A tryptophan stands at the start of a helix rich in leucine and arginine in the target, an FkbM family methyltransferase from Chromatiaceae. This helix offered a 76-residue minibinder both nonpolar surface and positive charge. All structures and changes in binding described here were computed by a model, and none was measured.

Target sequence: MPHRAAPVARPGKLEDRVKILIDCGAYTGDSLPVLIDRHGPFERIICFEANPGLRLLPPPDLRIPVELHQVAVWTAAGEQRLFFGEHAEGSSLLANKTSGNLSPARSALVPTIDFAAWLEQHTGPGDRLTIKMDIEGAEFAVLPRLARHPVRRRIARLWVEWHHNRLHPAWRYRLQRRLLELRYLLAGHPIGNWRRKTMGLAR

Starting binder: MRRRRLRIEDALSFDPDTGTVTITFTVTRDDDDDDDDEEREIDRYLARLERRARRLLRRNAGRRIRRVRIRVRYRR

Co-folded model of the target and the binder:
């Protein structure tokens, strides 16, 4: 006698999509409650944070595990030098960042991933990705590659904290930001501007 | 006399056979110093370009956009 199977899957538009939250530059995970409240629920939560000195402090009532990867979100797998500021949240792969008081004496090699390839390998084609990207200027390398990659079609929502005013020359990065926003708009994935203050996040 | 320090020229096209939107920019600037007036000029320019792009999308509703190409050339 066969066991009682789950009800027959519904045809057509009913989807068994996996909703995934991806927090790039997760810091202590302080954005997770806001992202879950706005766009949840999620079945997977994946955090990337390259600074080994940071500890993830997920919400205490979170009922699913957080997958933490201590790697820098980048365009290629390997190692890159991460430059630390005087404050942990200011760490960057970009030596030309004009904020955070970066120096070679405050740096370490960290592993990197090819973010687009990583998403392709670790998510399914029917998954719906909510991505928050706060990666201290690396967005200007990562977003063009992601835009070209077929995995882009899995993106349901994309939030970016832009760092163009913290890179030299700022006018060129402001232009690049606006062009990336246009590129993603035309591709059907408009970028939301992630601002910690307007999202109700503490310091 | 005041010189214009930043000029942007663009070409926007859509090829319905390939589904490709192409935007080519030529950006002319004589130095990299920042200027607050240029930030507003960039924003106004790109707001106009965004409106043109949205009109292009509406005129081609029912056709698939398969690729978006943006090329930027910087000149002195």
């Amino acid at each position: 006698m066969p066991h009682r199977a789950a009800p027959v899957a519904r045809p057509g538009k009913l989807e068994d999509r996996v909703k995934i939250l991806i927090d790039c530059g997760a810091y202590t995970g302080d954005s997770l409650p806001v992202l879950i409240d706005r766009h949840g629920p999620f079945e997977r939560i994946i955090c990337f944070e390259a600074n080994p000195g940071l500890r993830l402090l997920p919400p205490p009532d979170l009922r699913i595990p957080v997958e933490l990867h201590q790697v820098a979100v980048w365009t290629a797998a390997g190692e890159q030098r991460l430059f630390f500021g005087e404050h942990a949240e200011g760490s960057s792969l970009l030596a030309n960042k004009t904020s955070g008081n970066l120096s070679p004496a405050r740096s370490a090699l960290v592993p990197t991933i090819d973010f687009a390839a990583w998403l392709e390998q670790h998510t399914g084609p029917g998954d719906r990705l909510t991505i928050k990207m706060d990666i201290e200027g690396a967005e200007f390398a990562v977003l063009p590659r992601l835009a070209r990659h077929p995995v882009r079609r899995r993106i349901a929502r994309l939030w970016v904290e832009w760092h163009h005013n913290r890179l030299h020359p700022a006018w060129r990065y402001r232009l690049q930001r606006r062009l990336l926003e246009l590129r993603y708009l035309l591709a059907g994935h408009p970028i939301g501007n992630w601002r910690r203050k307007t999202m109700g996040l503490a310091r | 006399m005041r010189r214009r320090r930043l000029r942007i020229e663009d070409a926007l096209s859509f090829d319905p056979d390939t589904g490709t939107v192409t935007i080519t920019f030529t950006v002319t600037r004589d130095d990299d110093d920042d200027d607050d007036d240029e930030e507003r000029e960039i924003d106004r320019y790109l707001a106009r370009l965004e409106r043109r792009a949205r009109r292009l999308l509406r005129r081609n509703a029912g056709r698939r956009i398969r690729r978006v190409r943006i090329r930027v050339r910087y000149r002195r």

Residues numbered above 76 belong to the target. The binder's strands met Trp171, Leu175 and Leu179, while its helix ran from Arg174 and Arg178 to Leu182, Leu185 and Leu186. Each step edited the template, the best design up to that point.

## Step 1: Leu57

L57D gave a poorer predicted binder and was discarded. Leu57, late in the binder's helix, had rested against Leu186, whereas the variant could not be placed reliably. A carboxylate is probably costly against this nonpolar surface.

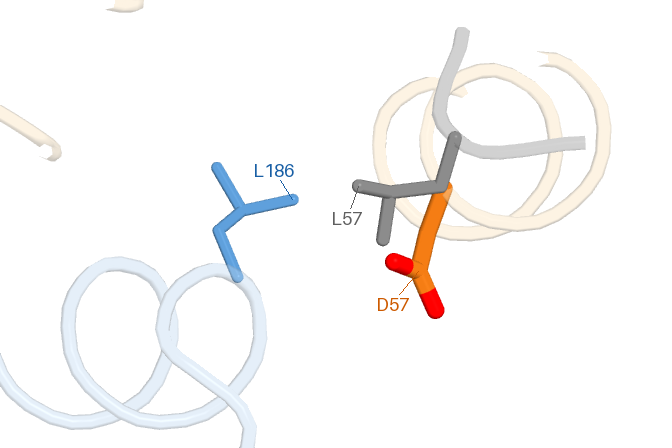
L57D beside Leu186, with the old side chain gray, the new one orange and the target's residues blue. Only one of the repeated predictions is pictured each time, with dashes for its possible hydrogen bonds; a bond that most other predictions lack is treated as absent in the text.

## Step 2: Leu49 and Arg54

L49M with R54Q left predicted binding about the same, so the template stood. These helix positions had leaned on Leu182 and Leu185, respectively, and the replacements only grazed them. A new salt bridge from Asp32 to Arg172 may have compensated.

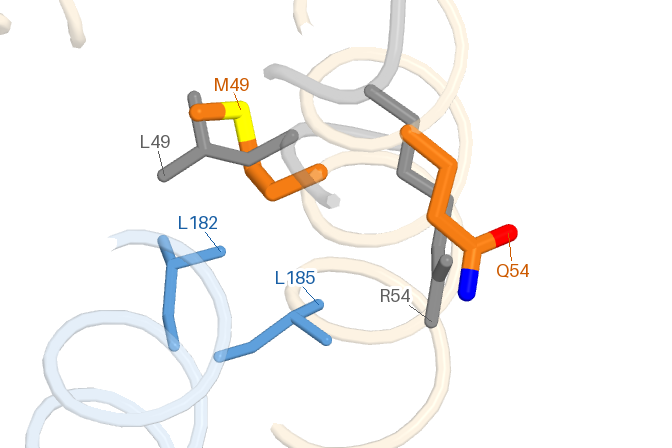
L49M and R54Q near Leu182 and Leu185.

## Step 3: Leu46

L46M was computed to be favorable and entered the template. From the middle of the helix, leucine had contacted Leu175 and Arg178; methionine also reached Leu179 and Leu182, while Ile42 gained Trp171. The longer, flexible side chain plausibly fitted the space between the target's leucines more closely.

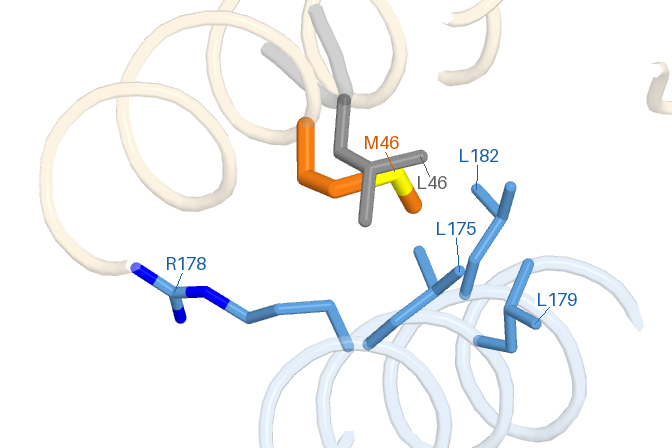
L46M among Leu175, Arg178, Leu179 and Leu182.

## Step 4: Arg29 and Ala47

Together, R29K and A47D made a better predicted binder, and both were kept. On the second strand, lysine lay against Trp171 as arginine had. In the helix, Ala47 had lacked a lasting contact, but aspartate formed a salt bridge with Arg178, as Glu50 now did too. The charge pairing is a likely explanation, although neither edit was tested alone.

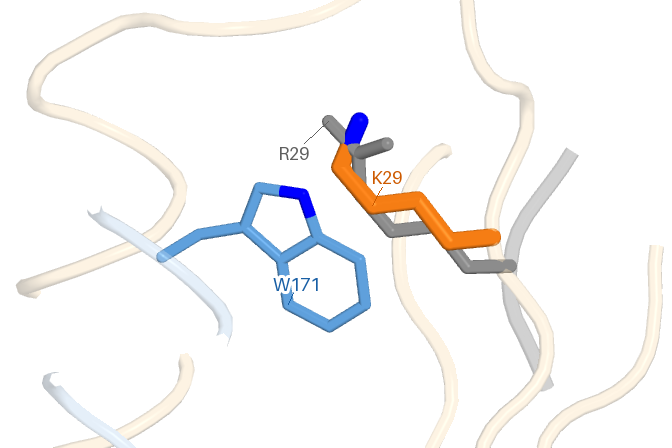
R29K against Trp171.

## Step 5: Leu6

L6I was computed to be neutral and was not adopted. Both isomers touched Trp171 from the first strand, and added contact elsewhere, including Leu57 with Leu185, brought no evident benefit.

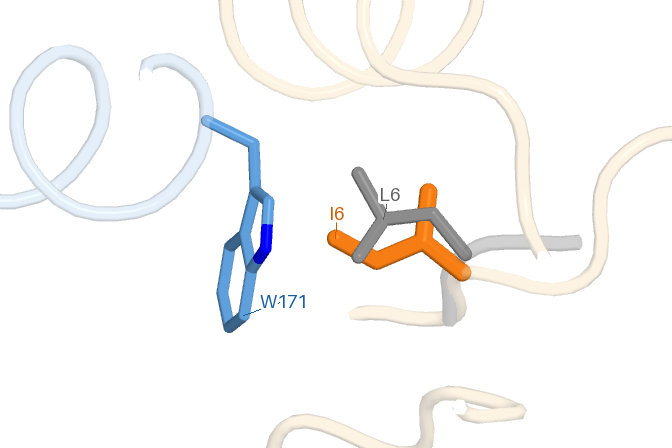
L6I beside Trp171.

## Step 6: Ile42

With I42V, predicted binding hardly moved, and isoleucine stayed. This helix residue had touched Trp171 and Leu175; the smaller valine kept Leu175 but exchanged the tryptophan for Arg174, apparently an even trade.

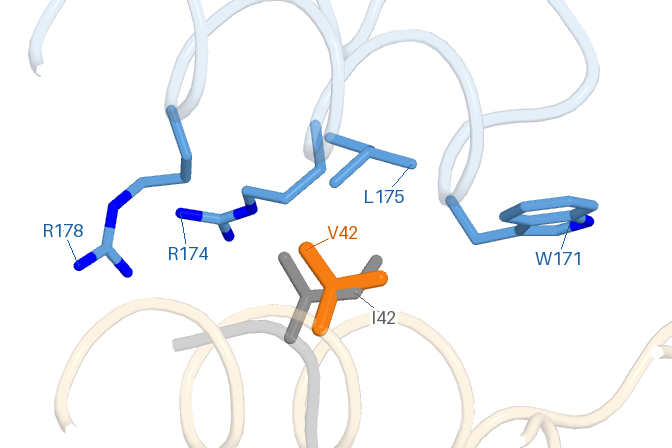
I42V among Trp171, Arg174, Leu175 and Arg178.

## Step 7: Ala53

A53E produced a far poorer predicted binder and was dropped. Alanine had faced Leu186 from the helix, and with glutamate the model found no dependable arrangement of the complex. As at position 57, burying a charge among leucines was the probable cost.

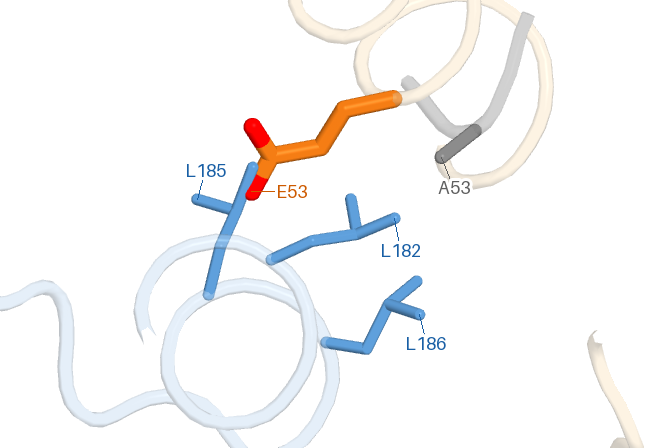
A53E, laid onto the earlier design's pose, near Leu182, Leu185 and Leu186.

## Step 8: Ile42, Glu50 and Val68

The combination of I42E, E50R and V68I was computed to be strongly unfavorable and was rejected. The binder shifted on the target. In the helix, Glu42 left Trp171 and Leu175 and paired with Arg178, while Arg50 exchanged Arg178 for Glu181 and approached the like-charged Arg177. On the third strand, Ile68 kept Leu186 but lost valine's backbone hydrogen bond to Arg183. The Asp43–Arg174 bridge also disappeared, and no single edit could be blamed.

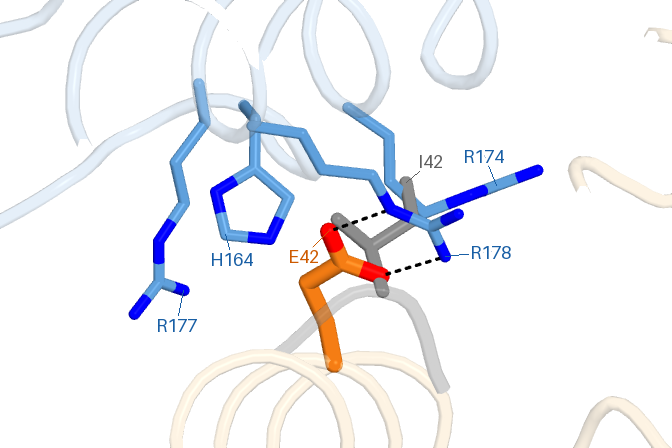
I42E near His164, Arg174, Arg177 and Arg178, with the old binder laid onto the new pose.

## Step 9: Glu39, Asp43 and Arg66

E39K, D43E and R66F yielded a comparable predicted binder, leaving the template unaltered. Early in the helix, Lys39 still lay against Arg174, and Glu43 preserved aspartate's bridges to Arg174 and Arg178, which may explain the tolerance. Loop position 66 stayed marginal, brushing Arg152 before and Arg153 afterwards.

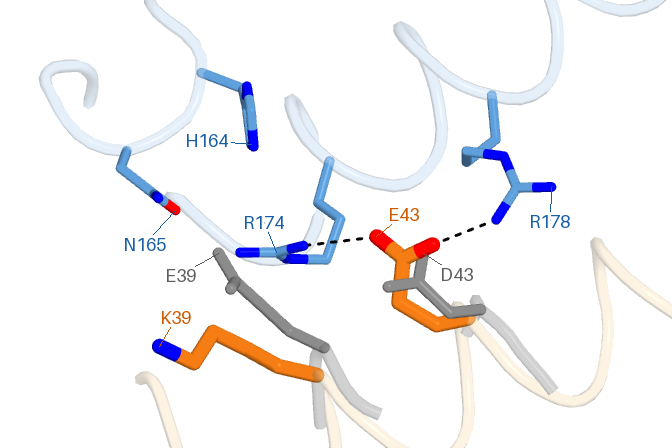
D43E and E39K near His164, Asn165, Arg174 and Arg178.

## Step 10: Phe25, Lys29 and Met46

F25I, K29S and M46L were jointly computed to be neutral and were not retained. On the second strand, Ile25 kept Leu179 and Ser29 kept Trp171. Leu46 gave up Leu175, which Tyr74 picked up, and Glu50 lost its bridge to Arg178. The contacts did not clearly explain why undoing step 3 cost nothing here; methionine's advantage may depend on its neighbours.

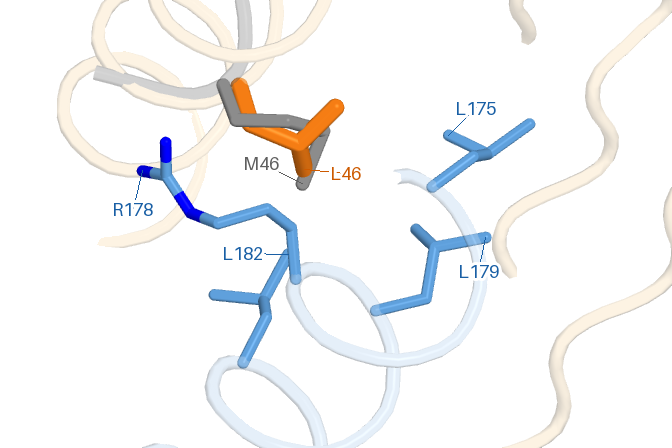
M46L among Leu175, Arg178, Leu179 and Leu182.

## Step 11: Glu50

E50F made no appreciable difference to predicted binding, so glutamate remained. The ring forfeited this helix position's bridge to Arg178 but kept Leu185 and added Glu181 and Leu182. Wider packing, with a bridge gained between Glu39 and Arg174, may have balanced the loss.

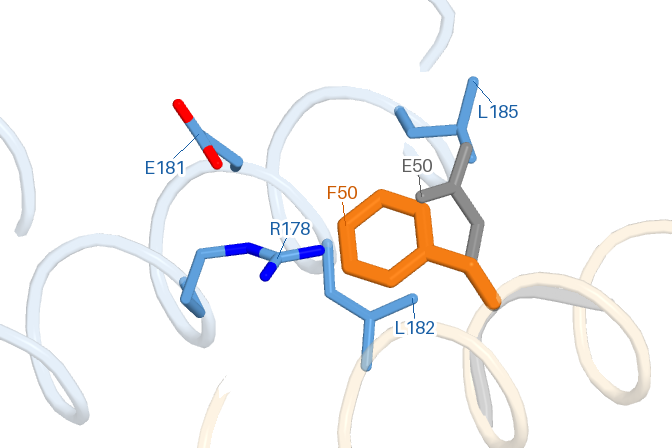
E50F near Arg178, Glu181, Leu182 and Leu185.

## Step 12: Ile23, Glu50 and Tyr74

A much poorer predicted binder resulted from I23V, E50P and Y74F, and none was kept. On the second strand, Val23 no longer reached Leu182. Pro50 lost the Arg178 bridge and most contact with Leu185. On the third strand, Phe74 still met Trp171 and Arg172 but lacked the hydroxyl that had bonded to Gln176. Proline may have distorted the helix, although its effect was not isolated.

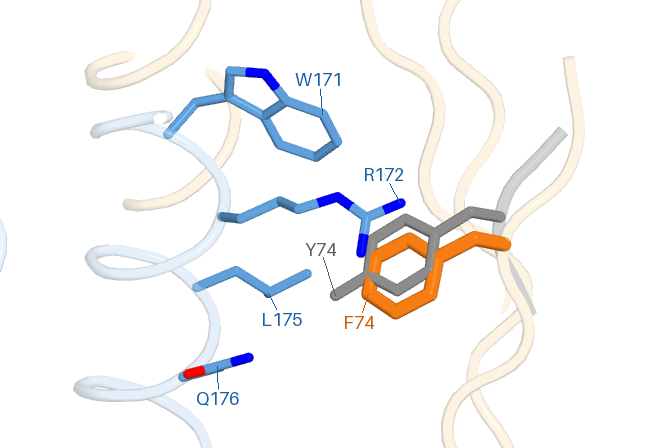
Y74F near Trp171, Arg172, Leu175 and Gln176.

## Step 13: Asp43 and Met46

D43S with M46D was computed to be highly unfavorable and was set aside. Ser43 lost the bridges to Arg174 and Arg178. Asp46 paired with Arg178 but abandoned Leu175 and Leu179 and sat near the like-charged Glu181. Further along the helix, Asp47 and Glu50 lost their bridges too. Moving the acid into a nonpolar position apparently disrupted both packing and charge pairing.

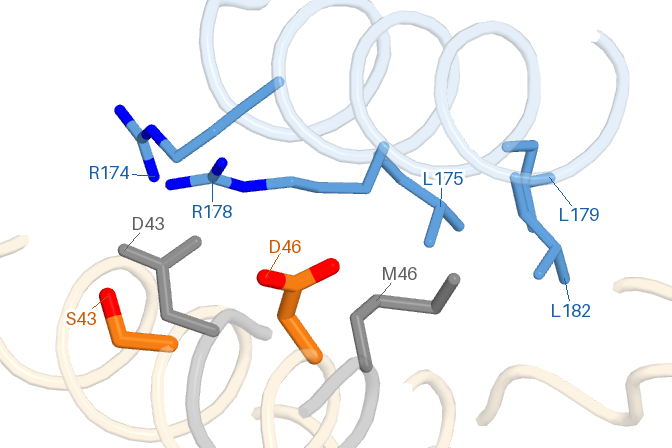
M46D and D43S near Arg174, Leu175, Arg178, Leu179 and Leu182.

## Step 14: Asp43

On its own, D43Q gave a poorer predicted binder, and aspartate was retained. Glutamine offered a hydrogen bond to Arg178 in place of bridges to Arg174 and Arg178. Since glutamate had been tolerated in step 9, the missing charge probably mattered more than the added length.

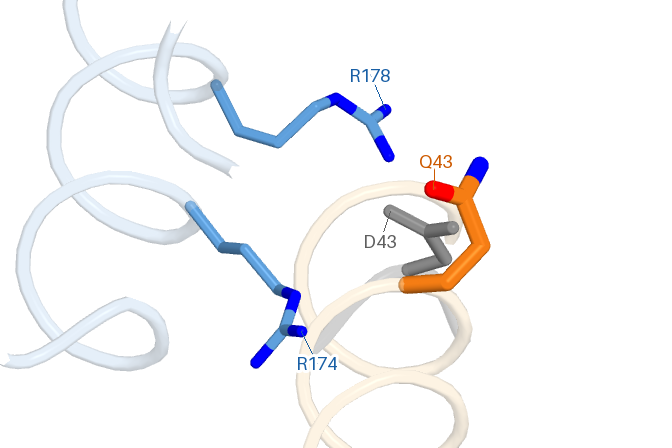
D43Q beside Arg174 and Arg178.

## Step 15: Ala53, Leu57 and Gly62

A53V, L57I and G62Q were together computed to be favorable and became part of the template. Both helix positions kept Leu186, with Val53 adding Leu182 and Ile57 adding Leu185. In the following loop, where glycine had made no stable contact, Gln62 hydrogen-bonded to the Leu186 backbone and touched Gly188. Val21 also gained Leu186. Fuller coverage of the leucine patch probably helped, but the credit could not be divided.

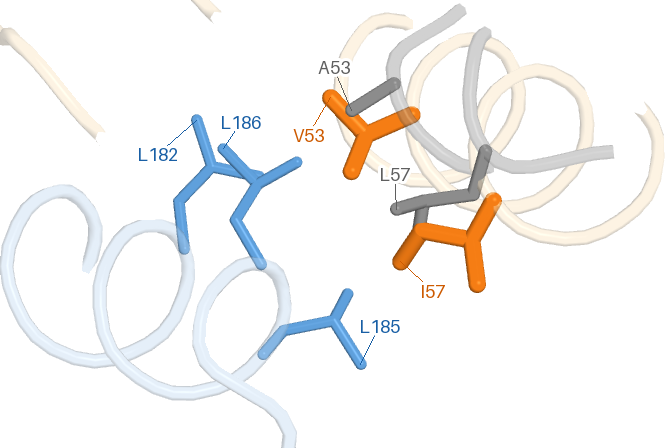
A53V and L57I against Leu182, Leu185 and Leu186.

## Step 16: Ile70

Predicted binding was essentially unchanged by I70V, which was not carried forward. Either residue met Arg183 from the third strand, suggesting that isoleucine's extra carbon contributed little.

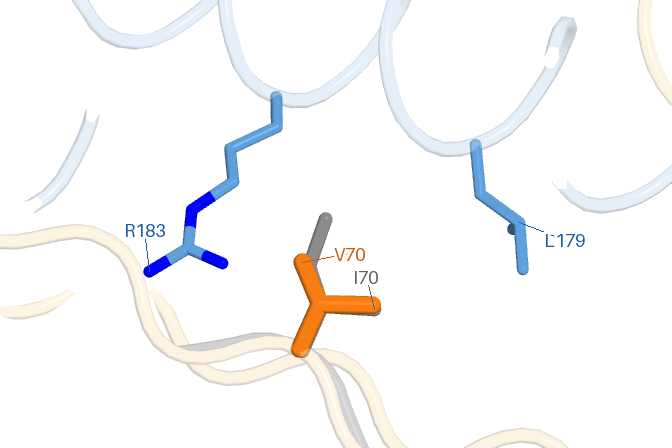
I70V near Leu179 and Arg183.

## Step 17: Leu6

Tried on the newer template, L6I was again computed to be neutral, and leucine stayed. Contact with Trp171 persisted at this strand position, while Val27 lost its own at no evident cost.

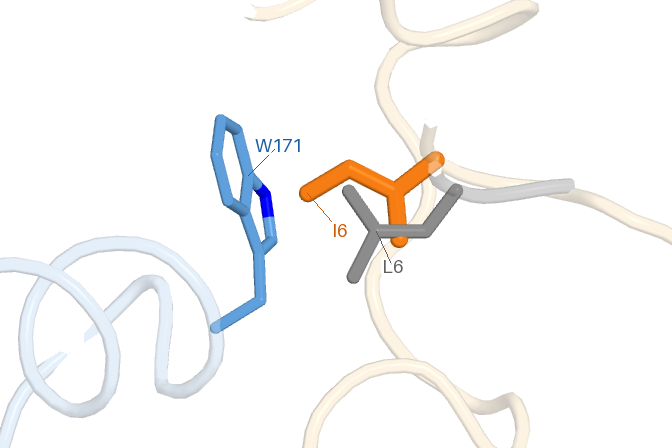
L6I next to Trp171.

## Step 18: Glu39

E39D gave an equivalent predicted binder and was not adopted. The shorter acid kept both the packing and the salt bridge with Arg174 from the early part of the helix.

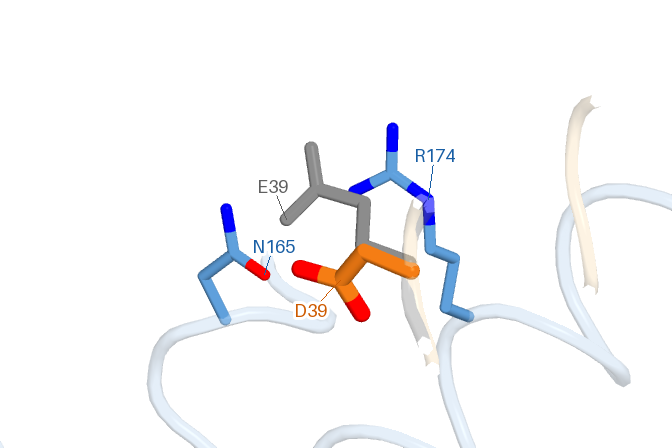
E39D near Asn165 and Arg174.

## The resulting design and its site

The best design was the template from step 15, carrying R29K, L46M, A47D, A53V, L57I and G62Q. It was a far better predicted binder than the starting sequence, with a confidently modelled interface.

Final binder: MRRRRLRIEDALSFDPDTGTVTITFTVTKDDDDDDDDEEREIDRYMDRLERRVRRLIRRNAQRRIRRVRIRVRYRR

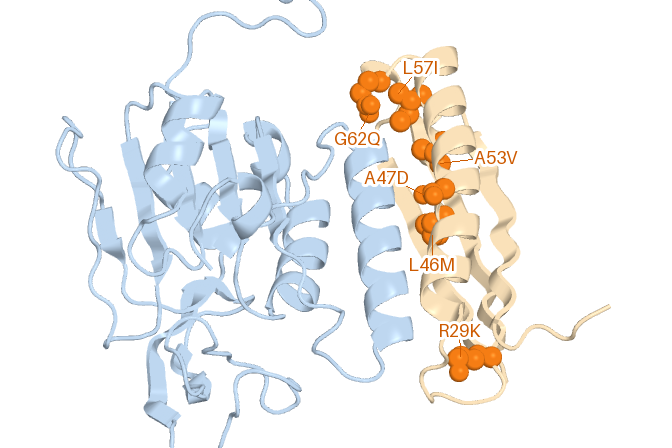
The final complex, with the target pale blue, the binder pale orange and side chains that differ from the start as orange spheres.

The predictions favored nonpolar side chains along the target's leucines: methionine at binder position 46, though leucine served in one combination, and valine and isoleucine at 53 and 57, accompanied by Gln62 at the Leu186 backbone. Beside this strip, they favored acids facing Arg174 and Arg178, most clearly at 43 and probably at 47. Position 50 accepted glutamate or phenylalanine. Trp171 was enclosed by residues including Leu6, Val27, Ile42 and Tyr74, and similar nonpolar side chains were tolerated at 6 and 42.

The clearest things to avoid were an acid at 53 or 57 and loss of the charge at 43. Acids at 42 or 46, and arginine or proline at 50, were also suspect, although they appeared only in combinations computed to be unfavorable.